Nanobody substitutions at the interface with an EspG family protein

The target is an ESAT-6 protein secretion system EspG family protein from Pseudonocardiaceae.

Target sequence: MLEHQEILRTRTLVRLLQRTGTEPHATLEKGATWYSREALQQIDAEIHAELARVGLANENGVHPDLLATVEAIGHPELEFYGWISGLHDGAPVDLSVLAGSGRGEAFTLVNNEAAGVVVLASVPARELVDAFLLQLPQQSPANAHALSVPKAKVEGRKGESLSEDSLMRSEVPDAAQRELNEFKRIMGLERTGGGQLYVAARNRSGQRQRAEKPITYLDTAEGRWLVEETPGTGEPMLAAAPATPELLRSRLREAQRTLAD

Starting nanobody, numbered sequentially rather than by an antibody scheme: EVQLVESGGGLVQPGGSLRLSCAASGFFSAVFLVIGWVRRAPGKGEELVAYIDLVDRDTWYADSVKGRFTISADISKNTAYLQMNSLRVEDTAVYYCARGRYASTDVGDFSYWGQGTLVTVSS

Backbone model:
């Protein structure tokens, strides 16, 4: 268990994972690079020097707490992860985040691929979902009521049905039409950020199972929105709701429960 | 939110020493990987004094302070330090802690600044 957060080059973590015999998680850089034995020896020496500068290696090898965390990253029993984007000082940032647990270790991992760095920290296992949500950019939930509209009305064919609805506008529009218009307005807002969040866990056989649908949020000038497809009475519905931390936690825990043995 | 809090300023005689601290809060260390110190002397503009890159601990110093000042960081405390030795009257300034995304000698590339701490070097 790490005593504090660590900043490492992404390649360093990936190489340590490779040395445990596991594929890096999808939130880390993909693809194996073939290296000669001599190139690997040089890479390992550079990694050792990097780790030594921050007290994570010495003449006896890599620090045991880092190795334990690397083992948990390589074979997590529970994962919350995703890809997130946002603006910082008007500049776009794209990050991948993994919060995972296994074998008495729990951790968060934030990968900034453009900078080639990861931030790694140990966390209490009981706090894993909250530790994951803390990695999202700070954003207030939208100050609005939740909306639910038929998917067919949003993703259906454009054209004459709207013209027929416009002809009907000589009458007072009903609440369903106002809700649809508001949903379409929200979907048209300029994004300041967003993310797709996933849950995975290992079953009793040790096989990794991932919840089928991501939890998707959008950041706008009006705040954070959770957008999801839900079953309607007889037809699929699209929902947009203010994405409070409580709502996001609830959806992540719901997804986790679908994976329980 | 990112917050930077400087401390350690004060009055000191020429030839003396001070250690400035910059405590940071928030969880954006994967984005703002550089910590710097900027000073503003009375009637003068901003001068970048030093920076440290948190990834590899590379440092840079302005010529006016090289050999006298040392920047360091303690990641476990999310804190950076500026050790100022052999202080001179011309070092009198408000010192600001600042954070940036990448190593740069341009003050404009440091996005977040603290409130500043006053250092006065006077006999």
């Amino acid at each position: 268990m790490l005593e504090h957060q660590e900043i490492l080059r992404t390649r360093t973590l990936v190489r340590l994972l490779q040395r445990t015999g596991t594929e890096p998680h999808a939130t880390l850089e993909k693809g194996a690079t073939w290296y000669s034995r001599e190139a690997l020896q040089q890479i390992d020496a550079e990694i050792h020097a990097e780790l030594a500068r921050v007290g994570l290696a010495n003449e006896n090898g890599v620090h045991p707490d880092l190795l334990a965390t690397v083992e948990a990253i390589g074979h997590p029993e529970l994962e919350f992860y995703g890809w997130i984007s946002g603006l910082h000082d008007g500049a776009p940032v794209d990050l991948s985040v993994l919060a995972g647990s296994g074998r008495g270790e729990a951790f968060t991992l934030v990968n900034n691929e453009a900078a080639g760095v990861v931030v790694l920290a140990s966390v209490p296992a009981r706090e894993l979902v909250d530790a994951f949500l803390l990695q999202l950019p700070q954003q207030s939930p939208a100050n609005a009521h939740a909306l639910s509209v038929p998917k067919a009305k949003v993703e259906g064919r454009k054209g004459e049905s709207l013209s027929e609805d416009s002809l009907m506008r000589s009458e007072v529009p009903d609440a369903a039409q106002r809700e649809l218009n508001e949903f379409k307005r929200i979907m048209g807002l300029e994004r300041t950020g967003g993310g797709q969040l996933y849950v995975a866990a290992r079953n009793r056989s040790g096989q990794r199972q991932r919840a089928e649908k991501p939890i998707t949020y959008l950041d706008t000038a009006e705040g954070r929105w959770l957008v999801e497809e839900t079953p309607g009475t007889g037809e699929p519905m699209l929902a947009a709701a203010p994405a409070t931390p409580e709502l996001l936690r609830s959806r992540l825990r719901e997804a986790q429960r679908t994976l329980a043995d | 939110e990112v917050q930077l809090v400087e401390s350690g300023g004060g009055l000191v005689q020429p030839g003396g020493s001070l250690r400035l601290s910059c405590a940071a809060s928030g969880f954006f260390s994967a984005v703002f990987l550089v910590i710097g110190w900027v000073r503003r002397a009375p009637g003068k503009g901003e001068e970048l004094v030093a920076y440290i890159d948190l990834v590899d601990r590379d440092t840079w110093y302005a010529d006016s302070v090289k050999g006298r000042f040392t920047i360091s960081a303690d990641i476990s405390k999310n804190t950076a330090y500026l050790q100022m030795n052999s202080l001179r009257v011309e070092d009198t300034a408000v010192y600001y802690c600042a954070r940036g995304r990448y190593a740069s000698t341009d003050v404009g590339d440091f996005s977040y600044w603290g409130q500043g701490t006053l250092v006065t070097v006077s006999s």

All structures and outcomes here are computed, not measured, with each effect drawn from a comparison of predicted interfaces.

Mutant 1. Combining p.Ser29Gly in the binder's CDR1 with p.Leu54Phe in CDR2 ranks far worse than the starting sequence. Ser29 grazes target Gln5, Ile7 and Val119, and Leu54 rests on target Ile7, whereas the mutant cannot be placed reliably. Glycine may loosen the loop, or phenylalanine may crowd the target strand, but the two effects cannot be separated.

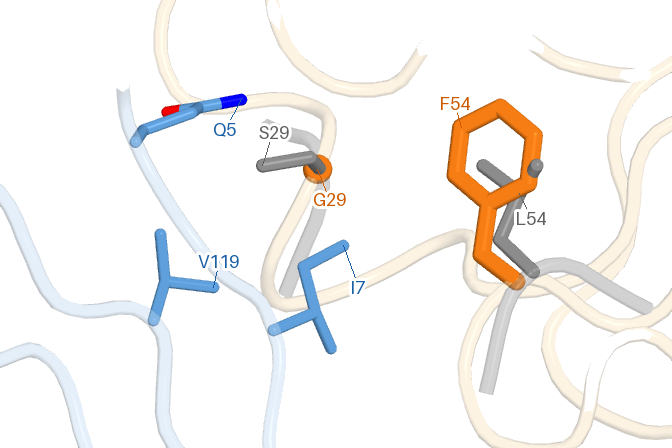
Binder p.Ser29Gly and p.Leu54Phe, with old side chains in gray, new ones in orange, and target Gln5, Ile7 and Val119 in blue. The close-ups each come from a single predicted structure, whose polar contacts are dashed; only those that persist from model to model count as bonds in the text.

Mutant 2. The CDR1 substitution p.Val31Tyr is predicted to diminish binding sharply. Val31 makes a hydrophobic contact with Leu95 on a target strand, and with tyrosine no convincing complex emerges. A large ring with a polar tip probably does not fit where the compact aliphatic side chain sits.

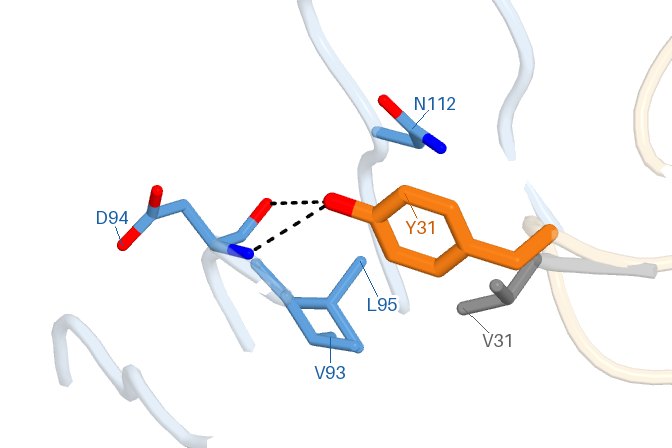
Binder p.Val31Tyr with target Val93, Asp94, Leu95 and Asn112.

Mutant 3. With p.Ala30Asp and p.Leu54Val, the design ranks far worse. Ala30 in CDR1 nestles against target Val110 and Val119 and makes a backbone hydrogen bond to target Asn112. The mutant's placement is uncertain. Burying a carboxylate between valines would be costly, though shortening Leu54 could also weaken its contact with target Ile7.

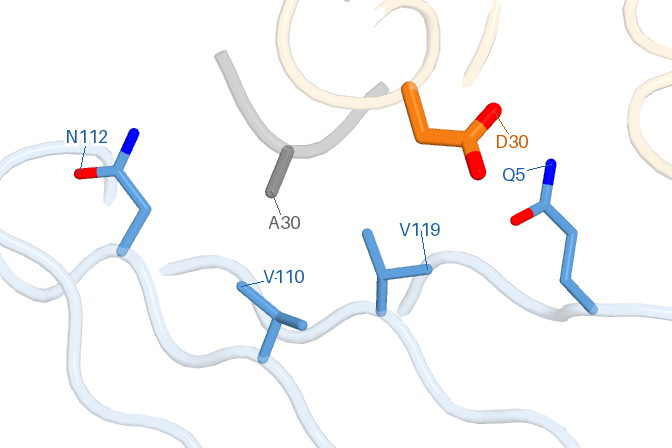
Binder p.Ala30Asp laid onto the earlier design's pose, with target Gln5, Val110, Asn112 and Val119.

Mutant 4. On its own, p.Val31Ile ranks worse than the parent sequence. Isoleucine adds just one carbon to the side chain facing target Leu95 and preserves its hydrophobic, branched character. Even so, the binder has no dependable pose, so there are no new contacts to explain the decline.

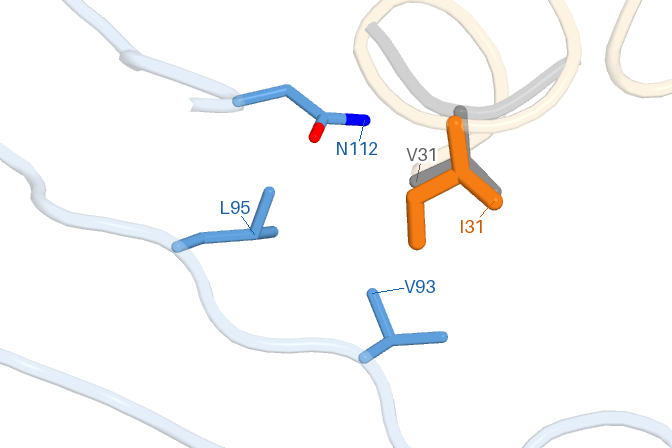
Binder p.Val31Ile with target Val93, Leu95 and Asn112.

Mutant 5. The CDR3 pair p.Arg101Pro and p.Ser111His is predicted to diminish binding, so the starting design remains the parent sequence. Arg101 skims the target around His88 and Asp89, and Ser111 hydrogen bonds to that aspartate. The mutant complex is too uncertain to read. Proline removes a positive charge and constrains the backbone, while histidine may not reproduce serine's hydrogen bond, and either could matter.

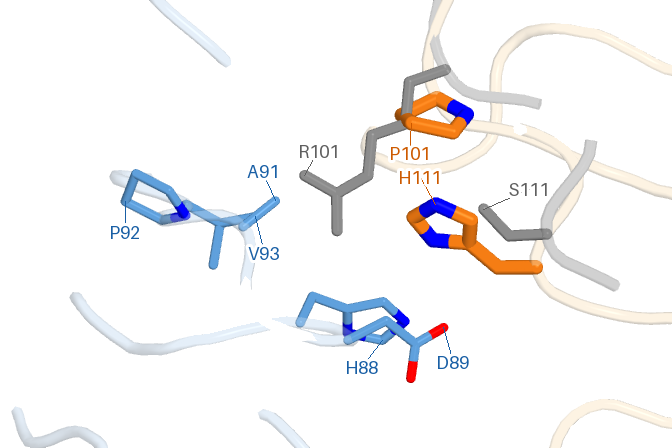
Binder p.Arg101Pro and p.Ser111His with target His88, Asp89, Ala91, Pro92 and Val93.

Mutant 6. Together, p.Phe32Tyr in CDR1 and p.Tyr112Asp in CDR3 rank far better, and both are carried forward. Phe32 leans on target His88, while Tyr32 only brushes His88 and Asp89. Binder position 112 goes from a marginal contact with His88 to no steady contact. Elsewhere, binder Arg101 gains a salt bridge with target Asp89, and Ala30 loses its packing against target Val119. The benefit may therefore be indirect, through a shift in the loops, and neither substitution can be credited alone.

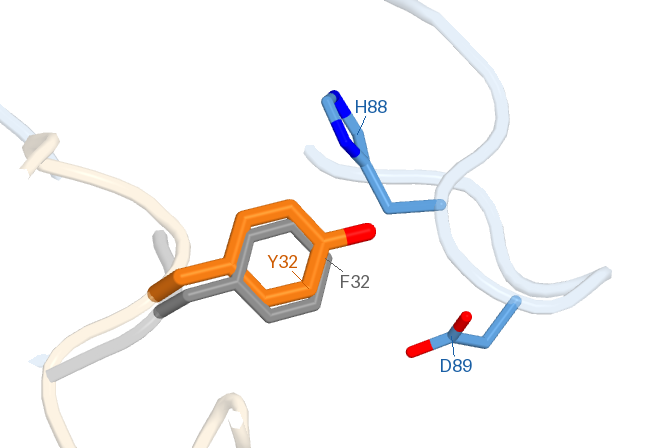
Binder p.Phe32Tyr with target His88 and Asp89.

Mutant 7. Introducing p.Ala30Tyr makes the design rank far worse than the new parent sequence. Alanine lies against target Val110, with a backbone hydrogen bond to target Asn112, and tyrosine leaves no credible binding mode. The backbone likely approaches the target too closely here to leave room for a ring.

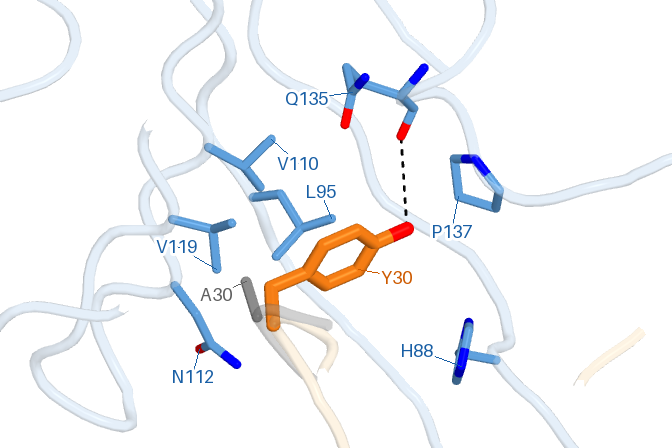
Binder p.Ala30Tyr with target residues including Leu95, Val110, Asn112 and Val119.

Mutant 8. The CDR1 substitutions p.Phe28Leu and p.Val31Ile are predicted to boost binding, and both enter the parent sequence. Where Phe28 hardly reaches target Gln5 and Ile7, Leu28 settles against Gln5, Glu6 and Ile7. Ile31 keeps the target partners valine has by now, His88, Val93 and Leu95. Binder Tyr32 gains packing with target Asp89, and Val55 picks up target Ile7 as Leu54 and Ile75 release it. A better fit of leucine is a plausible explanation, since p.Val31Ile alone ranks worse in mutant 4, but that comparison uses a different background.

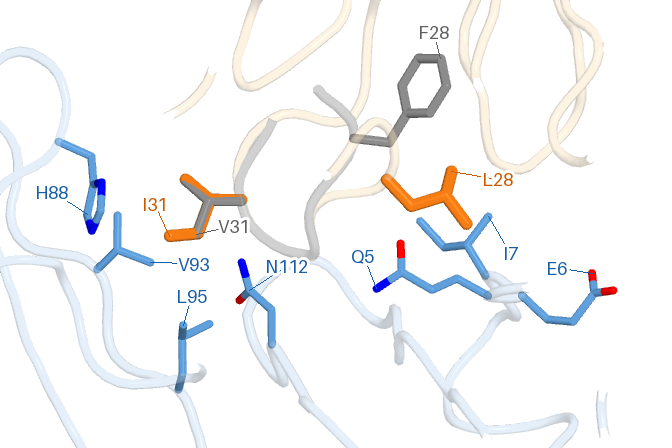
Binder p.Phe28Leu and p.Val31Ile with target Gln5, Glu6, Ile7, His88, Val93 and Leu95.

Mutant 9. Pairing p.Leu28Met with p.Val55Trp ranks far worse. The nanobody adopts a different pose. Position 28 leaves target Gln5, Glu6 and Ile7 for Ser85, Arg191 and Gly193, adding a backbone hydrogen bond to target Asp94. Position 55 in CDR2 trades target Ile7, Arg9 and Val117 for Val227 and Leu238. Tryptophan may be too large for the original site, although methionine could contribute to the move.

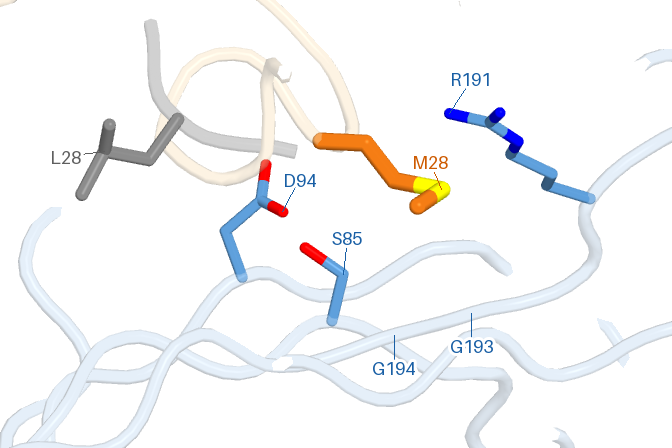
Binder p.Leu28Met, with the old binder laid onto the new pose, beside target Ser85, Asp94, Arg191 and Gly193.

Mutant 10. For p.Ala30Phe with p.Leu33His, predicted binding is greatly diminished. In the parent sequence these CDR1 residues meet target Val110 and Val117 respectively, but the mutant has no trustworthy placement. Phenylalanine probably poses the same size problem as tyrosine at position 30, and histidine also puts a polar ring at a hydrophobic contact.

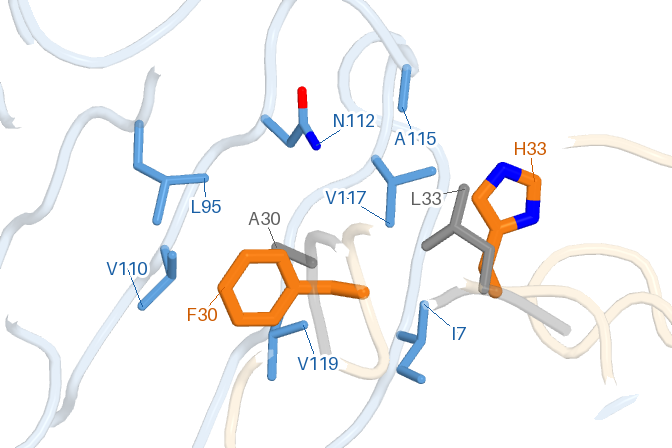
Binder p.Ala30Phe and p.Leu33His with target residues including Val110, Asn112, Val117 and Val119.

Mutant 11. The single substitution p.Ser29Ile ranks far worse. Isoleucine packs against target Ile7 and Val119, which serine only grazes. However, neighbouring Leu28 abandons target Gln5, Glu6 and Ile7 for His88, where binder Tyr32 also gains packing and a hydrogen bond. The added bulk appears to rearrange CDR1, making a local hydrophobic contact at the expense of a more useful one next door.

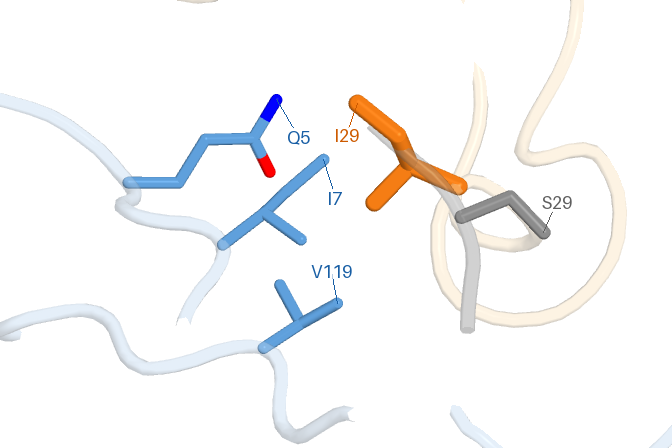
Binder p.Ser29Ile with target Gln5, Ile7 and Val119.

Mutant 12. In CDR2, p.Arg57Trp ranks better and joins the parent sequence. Arginine makes only glancing contact with target Val54, whereas tryptophan lies against both Arg53 and Val54 on a target helix. An indole can cover a valine and the flank of an arginine, and it removes a positive charge near another one. That seems to outweigh the loss of the salt bridge between binder Asp56 and target Arg9.

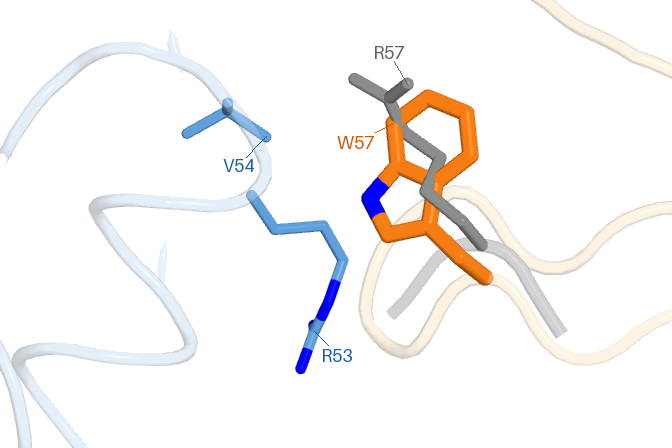
Binder p.Arg57Trp with target Arg53 and Val54.

Mutant 13. Applying p.Ile31Leu and p.Trp57Gln is predicted to diminish binding substantially. Leu31 retains target Val93 but loses His88 and Leu95, and Gln57 has no lasting hold on the target. Binder Leu28, Tyr32 and Val55 also lose packing with target Glu6, Asp89 and Ile7 respectively. New contacts from Ala30 to target Val119 and from Tyr32 to target His88 evidently do not compensate. Both substituted positions lose packing, so both may contribute.

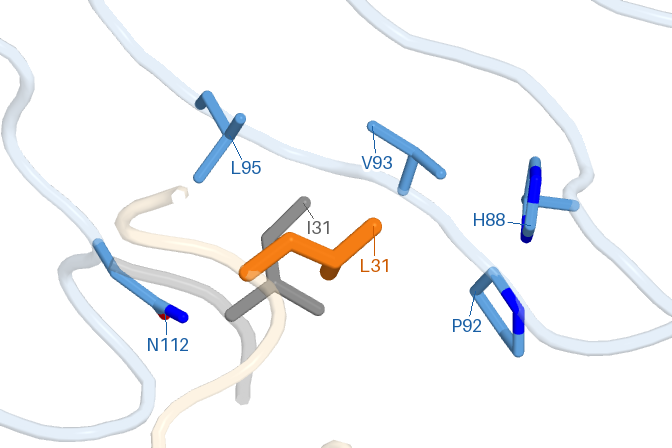
Binder p.Ile31Leu with target His88, Pro92, Val93, Leu95 and Asn112.

Mutant 14. A design carrying p.Ala30His and p.Asp56Trp ranks far worse. Ala30 sits against target Val110 and bonds to Asn112 through the backbone, while Asp56 only skirts target Arg9 and Arg53. No reliable complex is found for the mutant. A ring at position 30 again suggests crowding, which leaves the effect of Trp56 unknown.

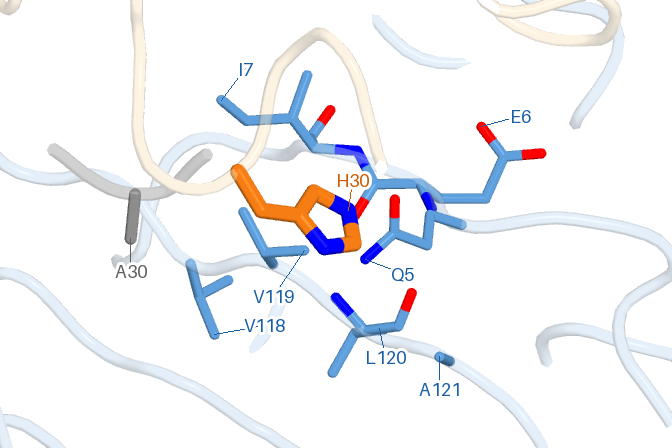
Binder p.Ala30His laid onto the earlier design's pose, with target residues including Gln5, Ile7 and Val119.

Mutant 15. With p.Val55Thr, predicted binding is diminished. Valine touches target Ile7, Arg9 and Val117, and threonine keeps only Val117. The two side chains have nearly the same shape, with a hydroxyl replacing a methyl, so this patch probably prefers a nonpolar partner.

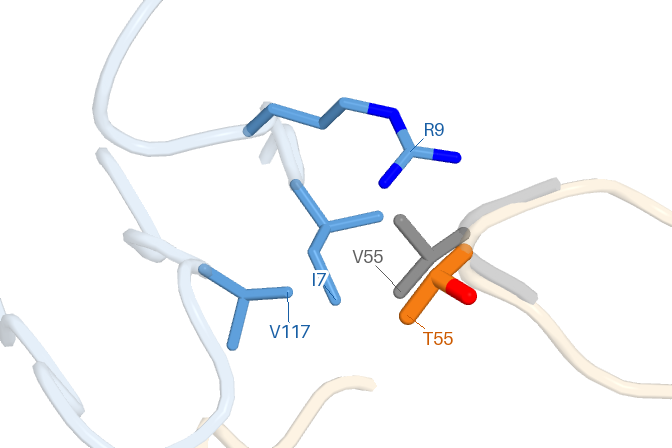
Binder p.Val55Thr with target Ile7, Arg9 and Val117.

Mutant 16. The combination of p.Ile31Val and p.Arg101Asn ranks worse. Val31 holds target His88 and Leu95 but loses Val93. Arg101 lightly touches target His88, Asp89 and Ala91, while asparagine brushes only Asp89, and packing against that aspartate passes from binder Tyr32 to Ser111. The cost could come from reduced hydrophobic contact or from removing a positive charge near an acidic residue.

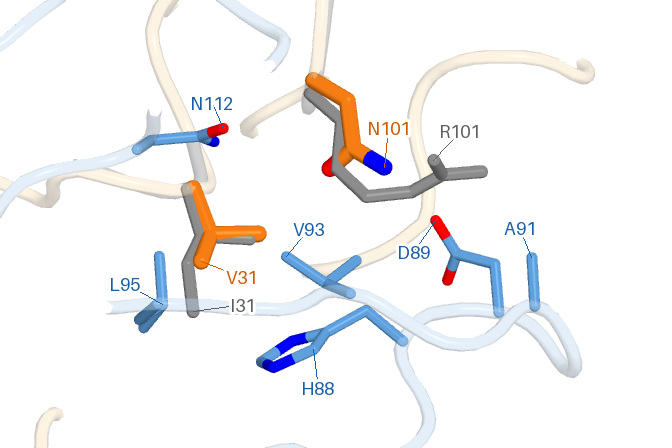
Binder p.Ile31Val and p.Arg101Asn with target His88, Asp89, Ala91, Val93 and Leu95.

Mutant 17. Reverting two positions through p.Ile31Val and p.Tyr32Phe leaves the ranking essentially unchanged, and the parent sequence is retained. Val31 here reaches target His88, Val93 and Leu95, just as isoleucine does. Phe32 gives up tyrosine's hydrogen bond and packing with target Asp89 and rests on His88 instead. Unless the two effects cancel, both swaps are tolerated, which points tentatively to p.Arg101Asn as the problem in mutant 16.

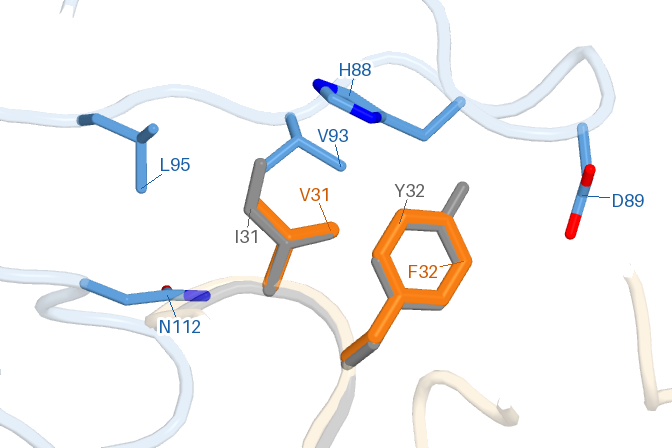
Binder p.Ile31Val and p.Tyr32Phe with target His88, Asp89, Val93 and Leu95.

The best design overall is mutant 12, which carries p.Phe28Leu, p.Val31Ile, p.Phe32Tyr, p.Arg57Trp and p.Tyr112Asp. It ranks far better than the start, and its interface is predicted with confidence.

Final sequence: EVQLVESGGGLVQPGGSLRLSCAASGFLSAIYLVIGWVRRAPGKGEELVAYIDLVDWDTWYADSVKGRFTISADISKNTAYLQMNSLRVEDTAVYYCARGRYASTDVGDFSDWGQGTLVTVSS

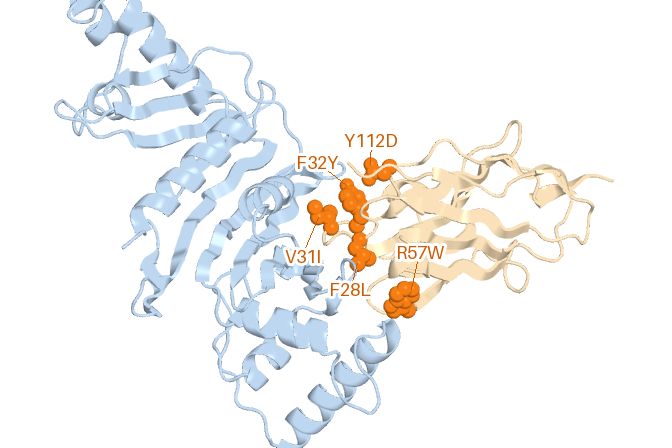
The whole final complex, with the target in pale blue, the binder in pale orange, and side chains that differ from the start as orange spheres.

Against this target, the predictions favor compact aliphatic side chains along the strands. In CDR1, Leu28 covers target Gln5 to Ile7, Ala30 meets target Val110 and bonds to Asn112, and Leu33 rests on target Val117. Position 31 faces target His88, Val93 and Leu95 and appears to accept isoleucine or valine in the final background. In CDR2, the preference is for nonpolar Val55 against target Ile7, Arg9 and Val117, and for the broad ring of Trp57 on the helix at target Arg53 and Val54.

Around target Asp89, the favored design offers hydrogen bonds from Ser111 and Tyr32 with Arg101 nearby, although phenylalanine at 32 seems acceptable. It also keeps Asp112, which arrives as part of a large gain despite lacking a steady contact, and framework Ile75 and Ser76 against target His4.

The predictions argue against rings or a negative charge at binder position 30, isoleucine at 29, tyrosine at 31 and a polar side chain at 55. Extra bulk in CDR1 calls for particular caution, because even a well-matched new contact can pull a neighbouring residue away from its partners.